# Substitutions in a minibinder against an archaeal DUF3227 protein

The target is a DUF3227 domain-containing protein from unclassified Candidatus Bathyarchaeota.

Target sequence: MLKRDFEKILLEAVDEGLSSLGESSKEAIYFHLDKNFNVKKHEIPDKIETFTGAVENIFGLGANFLEIAIMIQLHAKVSQRAKWHVSRDLTFTEYVTVAKQSLLHENKPKKANGMMAQCGEIMAKT

Starting binder: SEEEEEEKERLRKRFRIALKALKEVLKNKEPLSNISEEQLKLLKRRLKRELRRHADYFDPSDIEEFMEILDN

Here is the predicted structure of the unmutated complex.
């Protein structure tokens, strides 16, 4: 089960969706993420809600169009690797979560007991 | 106020930029061919709803062009 494989797919979808803006606009978005929201490009998969908030801050209500552009790229990439179905309109962050779960379930080892977390260490969530 | 007018104009430009990006993605049929017809219908319905909600940010001809892209 390779979390990093999903992260790579997600970053590709983000990059391809944003590339439709043009290279300079895409780079400006990554710069704003880093400078104003403390999210480096490679951190986007771990900070997807912050990424979404930044895009919404930059584009306002128009962010939905850009988020959908990214969702199209992600949906296409996930569909090449796993069968999945989205049954309702999902927010961008919900869409990413469902896509991740679909890919991880498809590649999960047969030994999928409830390994919940947490085991003794404070999560580095901040 | 003058600040509100400037912000509206910046937002209008950003709407057009975001819509342009989405038009480019929709014109590339290869990724769309990996998405089921049912899922594309849900996506297209969502997009039409968003366009209607924000119609004031677009020229009518841009909306008409985009609706035709969605109907193909």
């Amino acid at each position: 089960m390779l979390k990093r494989d999903f992260e790579k797919i997600l970053l590709e979808a983000v990059d391809e969706g944003l590339s439709s803006l043009g290279e300079s606009s895409k780079e400006a978005i990554y710069f704003h993420l880093d400078k104003n929201f403390n999210v480096k490009k490679h951190e986007i998969p771990d900070k997807i809600e912050t990424f979404t908030g930044a895009v919404e801050n930059i584009f306002g209500l128009g962010a939905n169009f850009l988020e959908i552009a990214i969702m199209i790229q992600l949906h296409a990439k996930v569909s090449q690797r796993a069968k999945w179905h989205v049954s309702r309109d999902l927010t961008f962050t919900e869409y990413v979560t469902v896509a991740k779960q679909s890919l991880l379930h498809e590649n999960k080892p047969k030994k999928a007991n409830g390994m919940m977390a947490q085991c003794g260490e404070i999560m580095a969530k901040t | 106020s003058e600040e509100e007018e400037e912000e509206k104009e910046r937002l209008r430009k950003r709407f057009r930029i975001a819509l342009k990006a989405l038009k480019e993605v929709l014109k590339n049929k290869e990724p769309l061919s990996n998405i089921s017809e049912e899922q594309l219908k849900l996506l297209k319905r969502r997009l039409k709803r968003e366009l209607r909600r924000h119609a004031d940010y677009f020229d009518p001809s841009d909306i008409e062009e985009f609706m035709e892209i969605l109907d193909n």

All structures and binding outcomes here are computed predictions, not measurements.

## L22→K

Binder L22, in helix 1, packs against target F65, I68 and A69. Given lysine here, the binder is expected to bind far worse. No reliable bound structure emerges, probably because a charge is costly to bury in this nonpolar patch. The starting design remains the running best.

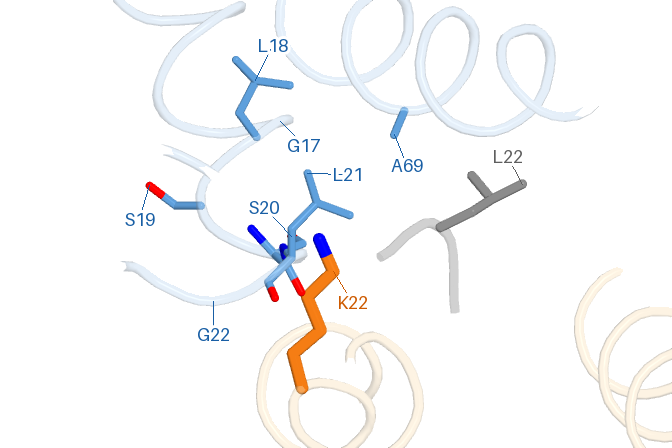
L22→K overlaid on the earlier pose near target S20, L21 and A69, with the old side chain gray, the new one orange and target residues blue. Throughout, dashed lines are the polar contacts of just the one model drawn; the text goes by what most predictions agree on, which may be fewer bonds.

## A21→S/R46→N

Binder A21 rests against target S20 and L21, while R46, in helix 3, lies along target I68 and D89 and hydrogen-bonds to the L90 backbone. The pair is predicted to weaken binding sharply and is dropped. The model cannot place this variant with confidence. Asparagine may lack arginine's reach, but serine's added polarity could also be responsible.

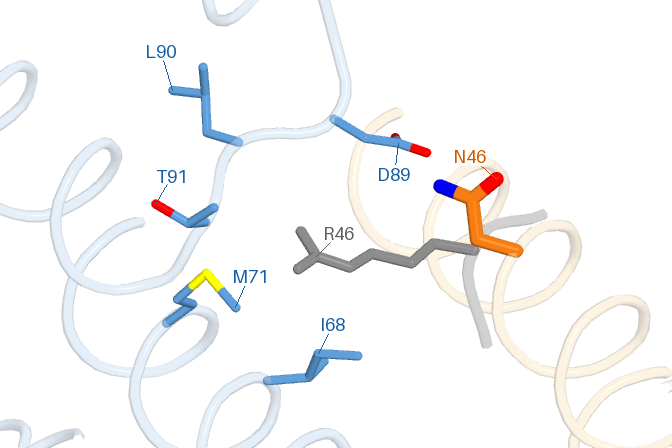
R46→N overlaid on the earlier pose beside target I68, D89 and L90.

## L47→A

Binder L47, in helix 3, sits against target F65 and I68. After L47→A, the binder is expected to gain affinity, and this becomes the running best. Alanine only grazes those residues, but binder L43 now reaches target M71 and binder Y57 reaches target L61, while R46 loses its packing against target D89. Removing bulk may let the helix settle more comfortably.

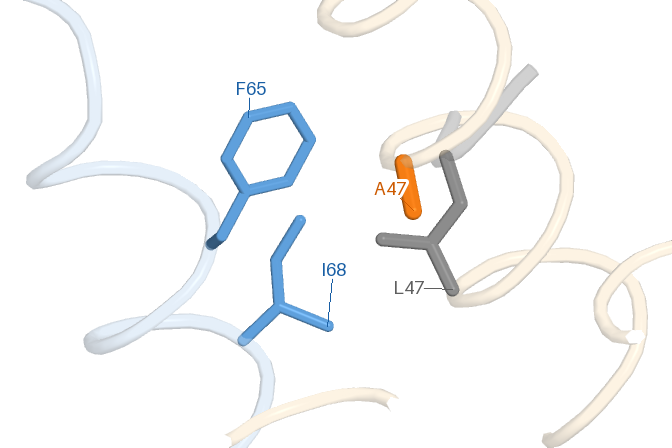
L47→A with target F65 and I68.

## R14→I/L22→A

Binder R14, in helix 1, hydrogen-bonds to the target's I58 backbone, and L22 covers target F65, I68 and A69. These substitutions render the binder much less potent in the prediction and are discarded. There is no dependable complex to inspect. Isoleucine's side chain cannot donate a hydrogen bond and alanine fills less space, so either could contribute.

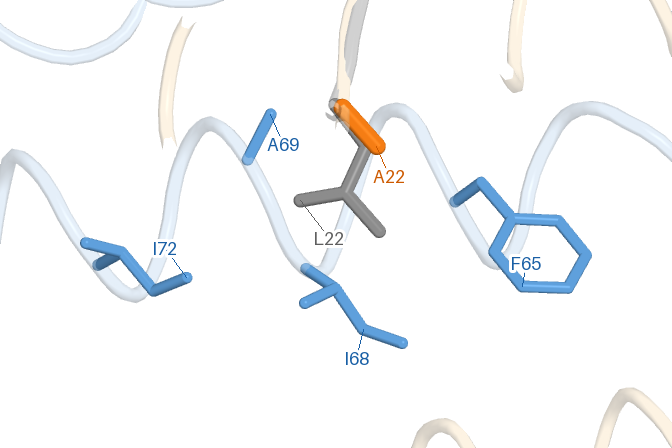
L22→A with target F65, I68, A69 and I72.

## P31→L

Binder P31, in helix 2, only brushes target Q73 and A76. With leucine there, predicted binding is enhanced, and the variant takes over as the running best. L31 packs properly against both residues. The added nonpolar contact seems to outweigh the loss of binder N34's backbone hydrogen bond to target S79.

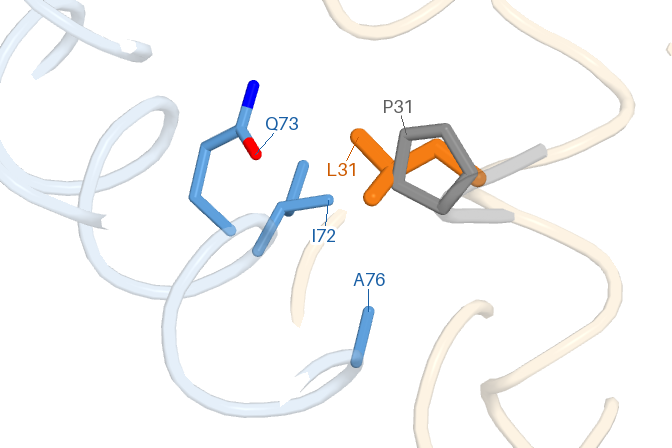
P31→L with target I72, Q73 and A76.

## L43→R

Binder L43, in helix 3, contacts target I72 and Y95 in the running best. The model flags L43→R for a large predicted affinity loss, so leucine stays. No convincing binding mode is found, plausibly because a long, charged side chain fits poorly among these hydrophobic neighbors.

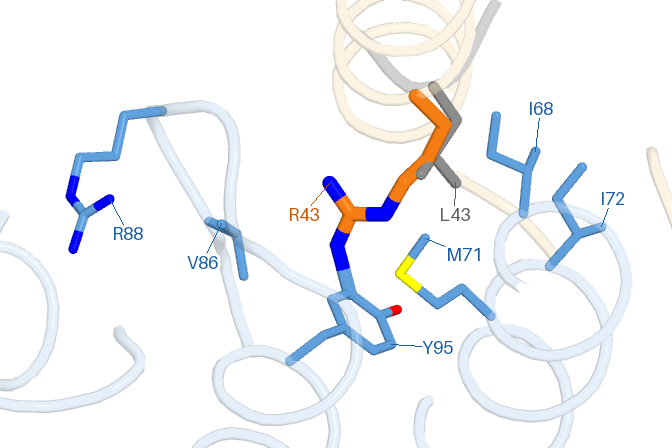
L43→R with target I68, M71, I72 and Y95.

## V25→R

Binder V25, in helix 1, packs against target A69 and I72. If it becomes arginine, the binder is predicted to bind worse, so valine is retained. R25 hydrogen-bonds to target S20 and the E16 backbone and touches G17 and I72, but leaves A69. Binder L26 also loses target I72. The new polar bonds apparently do not repay the disturbed packing.

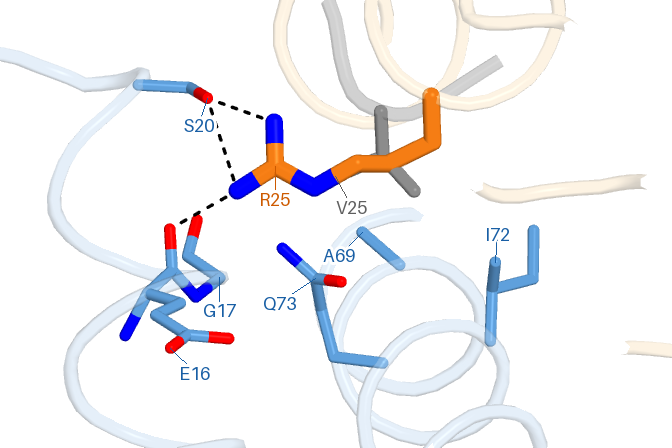
V25→R with target E16, G17, S20, A69 and I72.

## F15→Y/A18→G

In helix 1, binder F15 lies over target L61, G62 and F65, and A18 meets target G62. Together the substitutions strengthen predicted binding, giving a new running best.

Y15 keeps only L61, and G18 skims target G62, F65 and L66. Nearby, binder R14 adds a hydrogen bond to the target's N57 backbone, and binder I17 and K20 pick up target F59 and L21, respectively. Some packing is lost elsewhere, including binder L43 against target Y95. Helix 1 may sit better with less bulk at position 18, although neither substitution is tested alone.

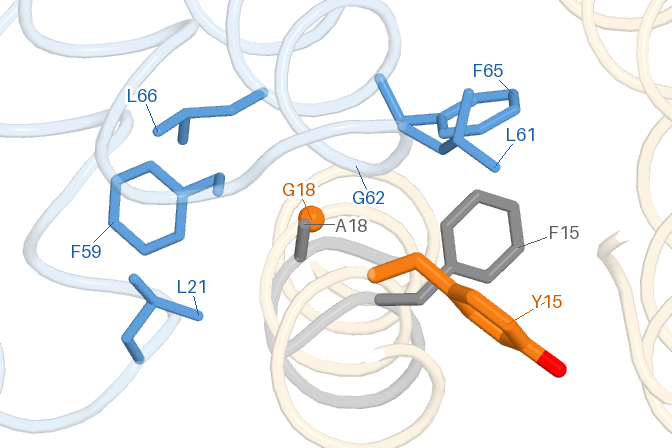
F15→Y/A18→G with target F59, L61, G62, F65 and L66.

## L42→I

Binder L42, in helix 3, has only glancing contact with target V86 and D89. After L42→I, predicted affinity is about level with the running best, which stands. I42 packs against target S87 and D89, but binder Q39 gives up its hydrogen bonds to target H85 and V86. Gains and losses may simply cancel.

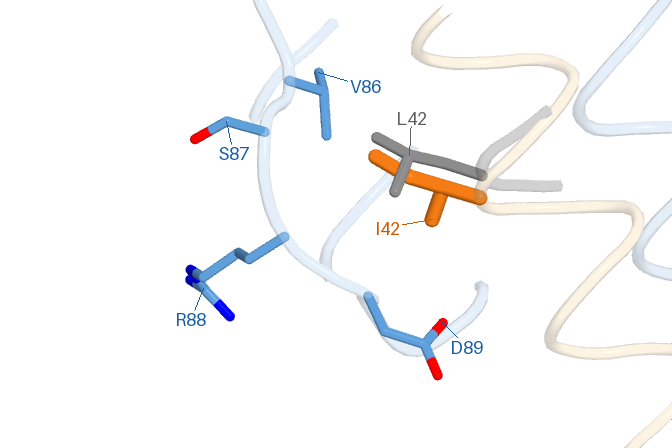
L42→I with target V86, S87 and D89.

## R14→M/V25→I

Binder R14 now bonds to the backbone of target N57 and I58 and leans on F59, while V25 contacts target A69 and I72. The pair renders the modelled binder far less potent and is set aside. M14 keeps F59 but neither hydrogen bond, and I25 adds target Q73. The missing bonds are a reasonable suspect, though the larger isoleucine could also interfere.

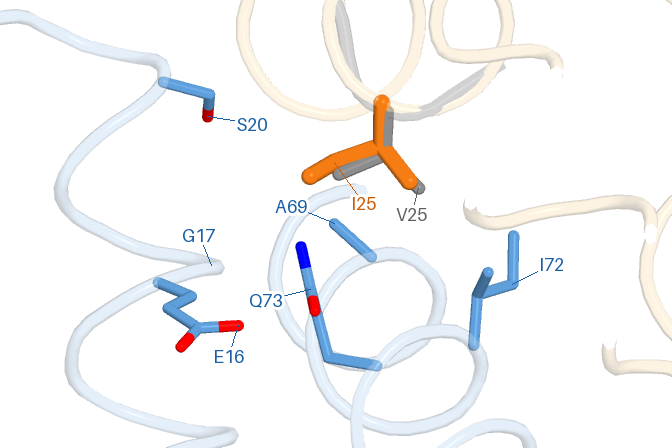
V25→I with target A69, I72 and Q73.

## R49→A

Binder R49, in helix 3, forms a salt bridge with target D89. With alanine there, predicted binding is roughly maintained, and the running best is unchanged. A49 makes no lasting target contact. The bridge may be worth little, as is common near solvent, or new packing such as binder L42 against target V86 may compensate.

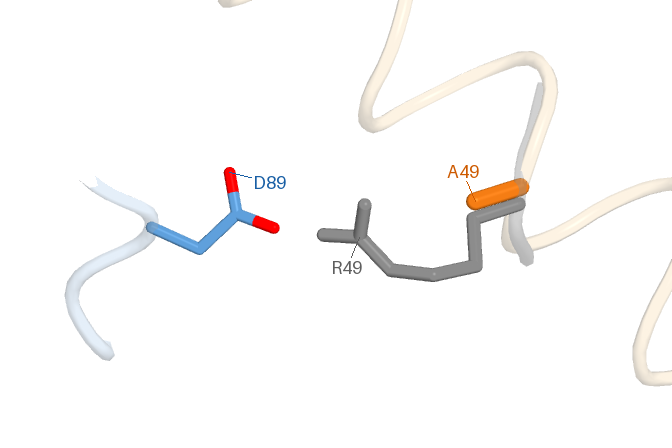
R49→A with target D89.

## L22→S/E24→K

Binder L22 spans target F65, I68 and A69, and E24 touches target S20. This pair is flagged for a steep predicted affinity loss and is not kept. K24 still touches S20, whereas S22 holds only F65. Lost hydrophobic coverage would fit the other position 22 variants, but the charge reversal at 24 cannot be excluded.

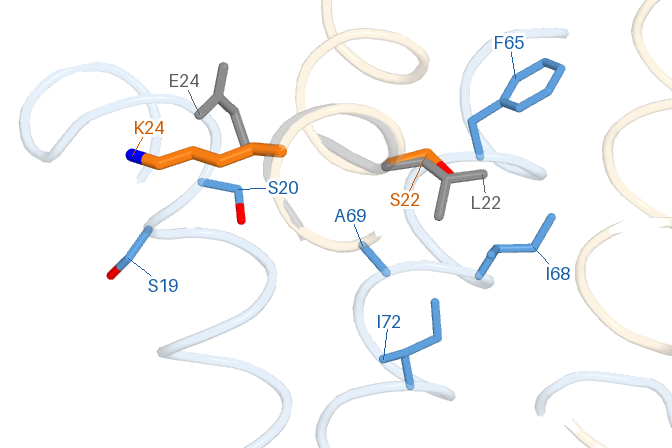
L22→S/E24→K with target S20, F65, I68 and A69.

## L19→N/R53→N

Binder L19, in helix 1, packs against target F65, while R53, in helix 3, has no consistent target contact. Given both asparagines, the binder is expected to bind much worse, so neither carries forward. N19 hardly reaches F65, and N53 stays clear of the target. Poorer aromatic packing is one possible cause, and asparagine's low helix propensity at either position is another.

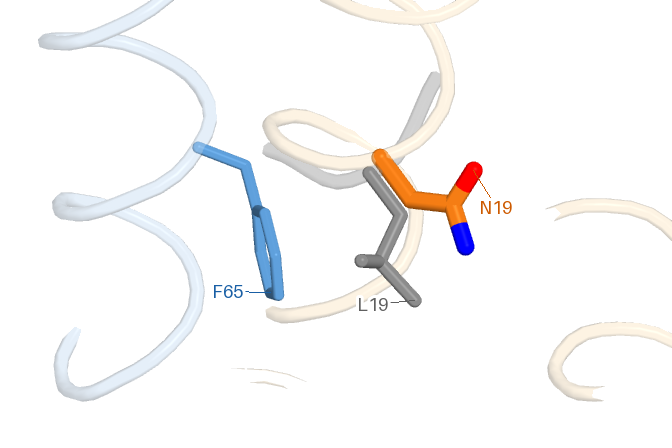
L19→N with target F65.

## N34→K

Binder N34, in helix 2, rests on target A76. Lysine here weakens predicted binding and is passed over. K34 still touches A76, but binder L31 no longer does, and binder Q39 loses its hydrogen bond to target H85. The longer side chain may unsettle its neighbors, though the contacts offer no firm explanation.

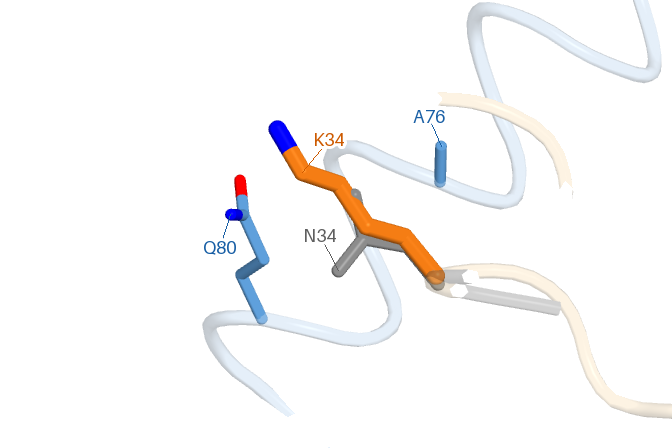
N34→K with target A76 and Q80.

## R14→V/L42→S

Binder R14 bonds to the target's N57 and I58 backbone and contacts F59, while L42 grazes target V86 and D89. After these substitutions, the binder is expected to lose affinity relative to the running best, which holds. V14 retains only F59, and S42 has no stable contact. This again suggests that the arginine's hydrogen bonds matter, without isolating their effect.

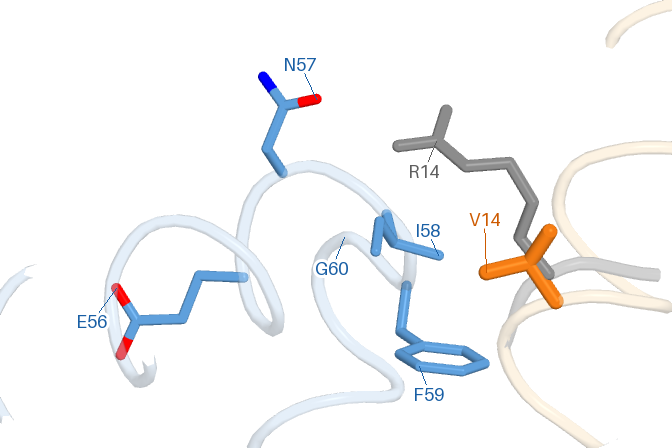
R14→V with target N57, I58 and F59.

## L31→M

Binder L31 covers target I72, Q73 and A76. Methionine renders the binder less potent in the model, so leucine remains. M31 keeps I72 and A76 but misses Q73. Branched leucine probably fits this surface better than either flexible methionine or the original proline.

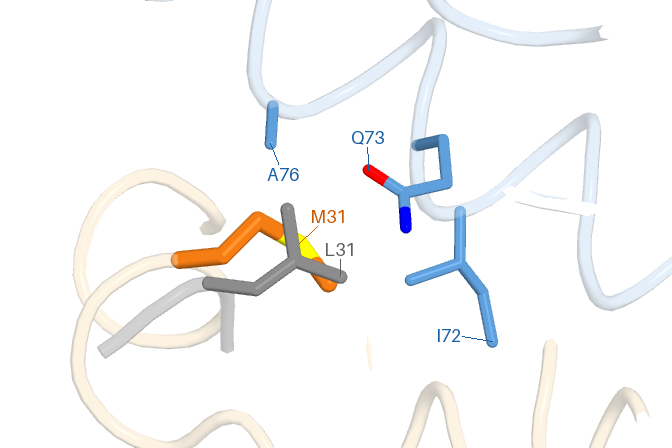
L31→M with target I72, Q73 and A76.

## F58→I

Binder F58, in the loop after helix 3, contacts target L61 and F65. With isoleucine there, predicted binding is reduced, and the substitution is left out. The new side chain touches F65 alone, and binder R14 loses its bond to target N57. The broad ring seems better able to span both hydrophobic residues.

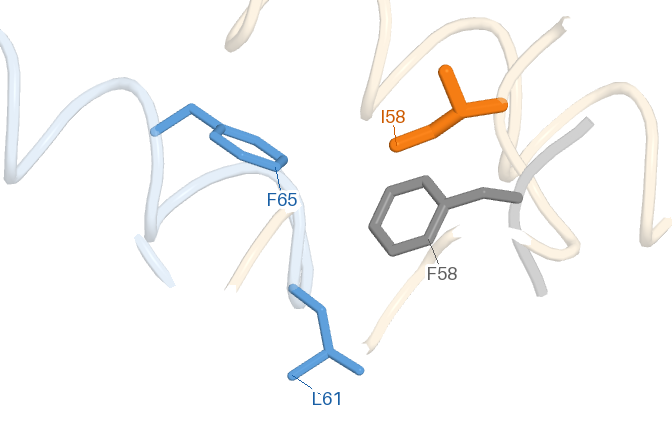
F58→I with target L61 and F65.

## What this target wants from a binder

The best design overall carries F15→Y/A18→G/P31→L/L47→A. It is predicted to bind far better than the starting binder, with a confidently modelled interface.

Final binder: SEEEEEEKERLRKRYRIGLKALKEVLKNKELLSNISEEQLKLLKRRAKRELRRHADYFDPSDIEEFMEILDN

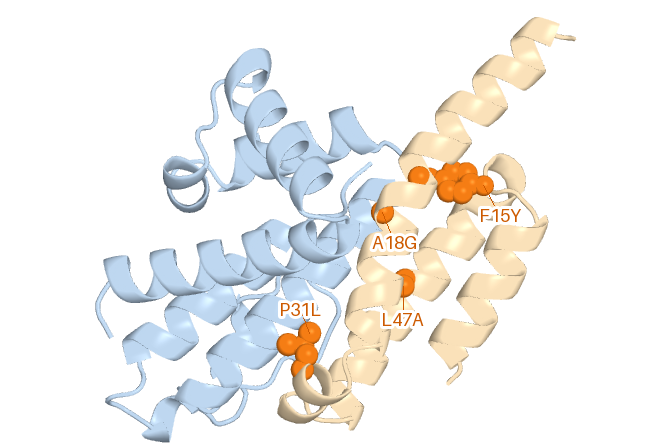
The final complex, with the target pale blue, the binder pale orange and the substituted side chains shown as orange spheres.

The predictions favor well-fitted nonpolar side chains along the target surface from L61 to A76. Binder L19, L22, L51 and F58 gather around target F65, while V25, L31 and I35 cover target I72. Leucine is preferred at binder positions 22 and 31, and an aromatic ring at 58. More bulk does not always help: alanine is favored over leucine at 47, and glycine at 18 is favored in combination with tyrosine at 15.

Around that core, the predictions support keeping binder R14, which bonds to the target's N57 and I58 backbone, and R46, which bonds to its L90 backbone, although both were changed only in pairs. Binder Q39 and E50 add hydrogen bonds to target H85 and N64, respectively, but were never varied. Binder position 42 tolerates isoleucine, and the salt bridge from R49 appears dispensable.

The clearest thing to avoid is lysine or arginine in place of the binder's hydrophobic residues at 22, 25 and 43. Lysine at 34 is also disfavored, as are the pairs that shrink L22 or make L19 polar.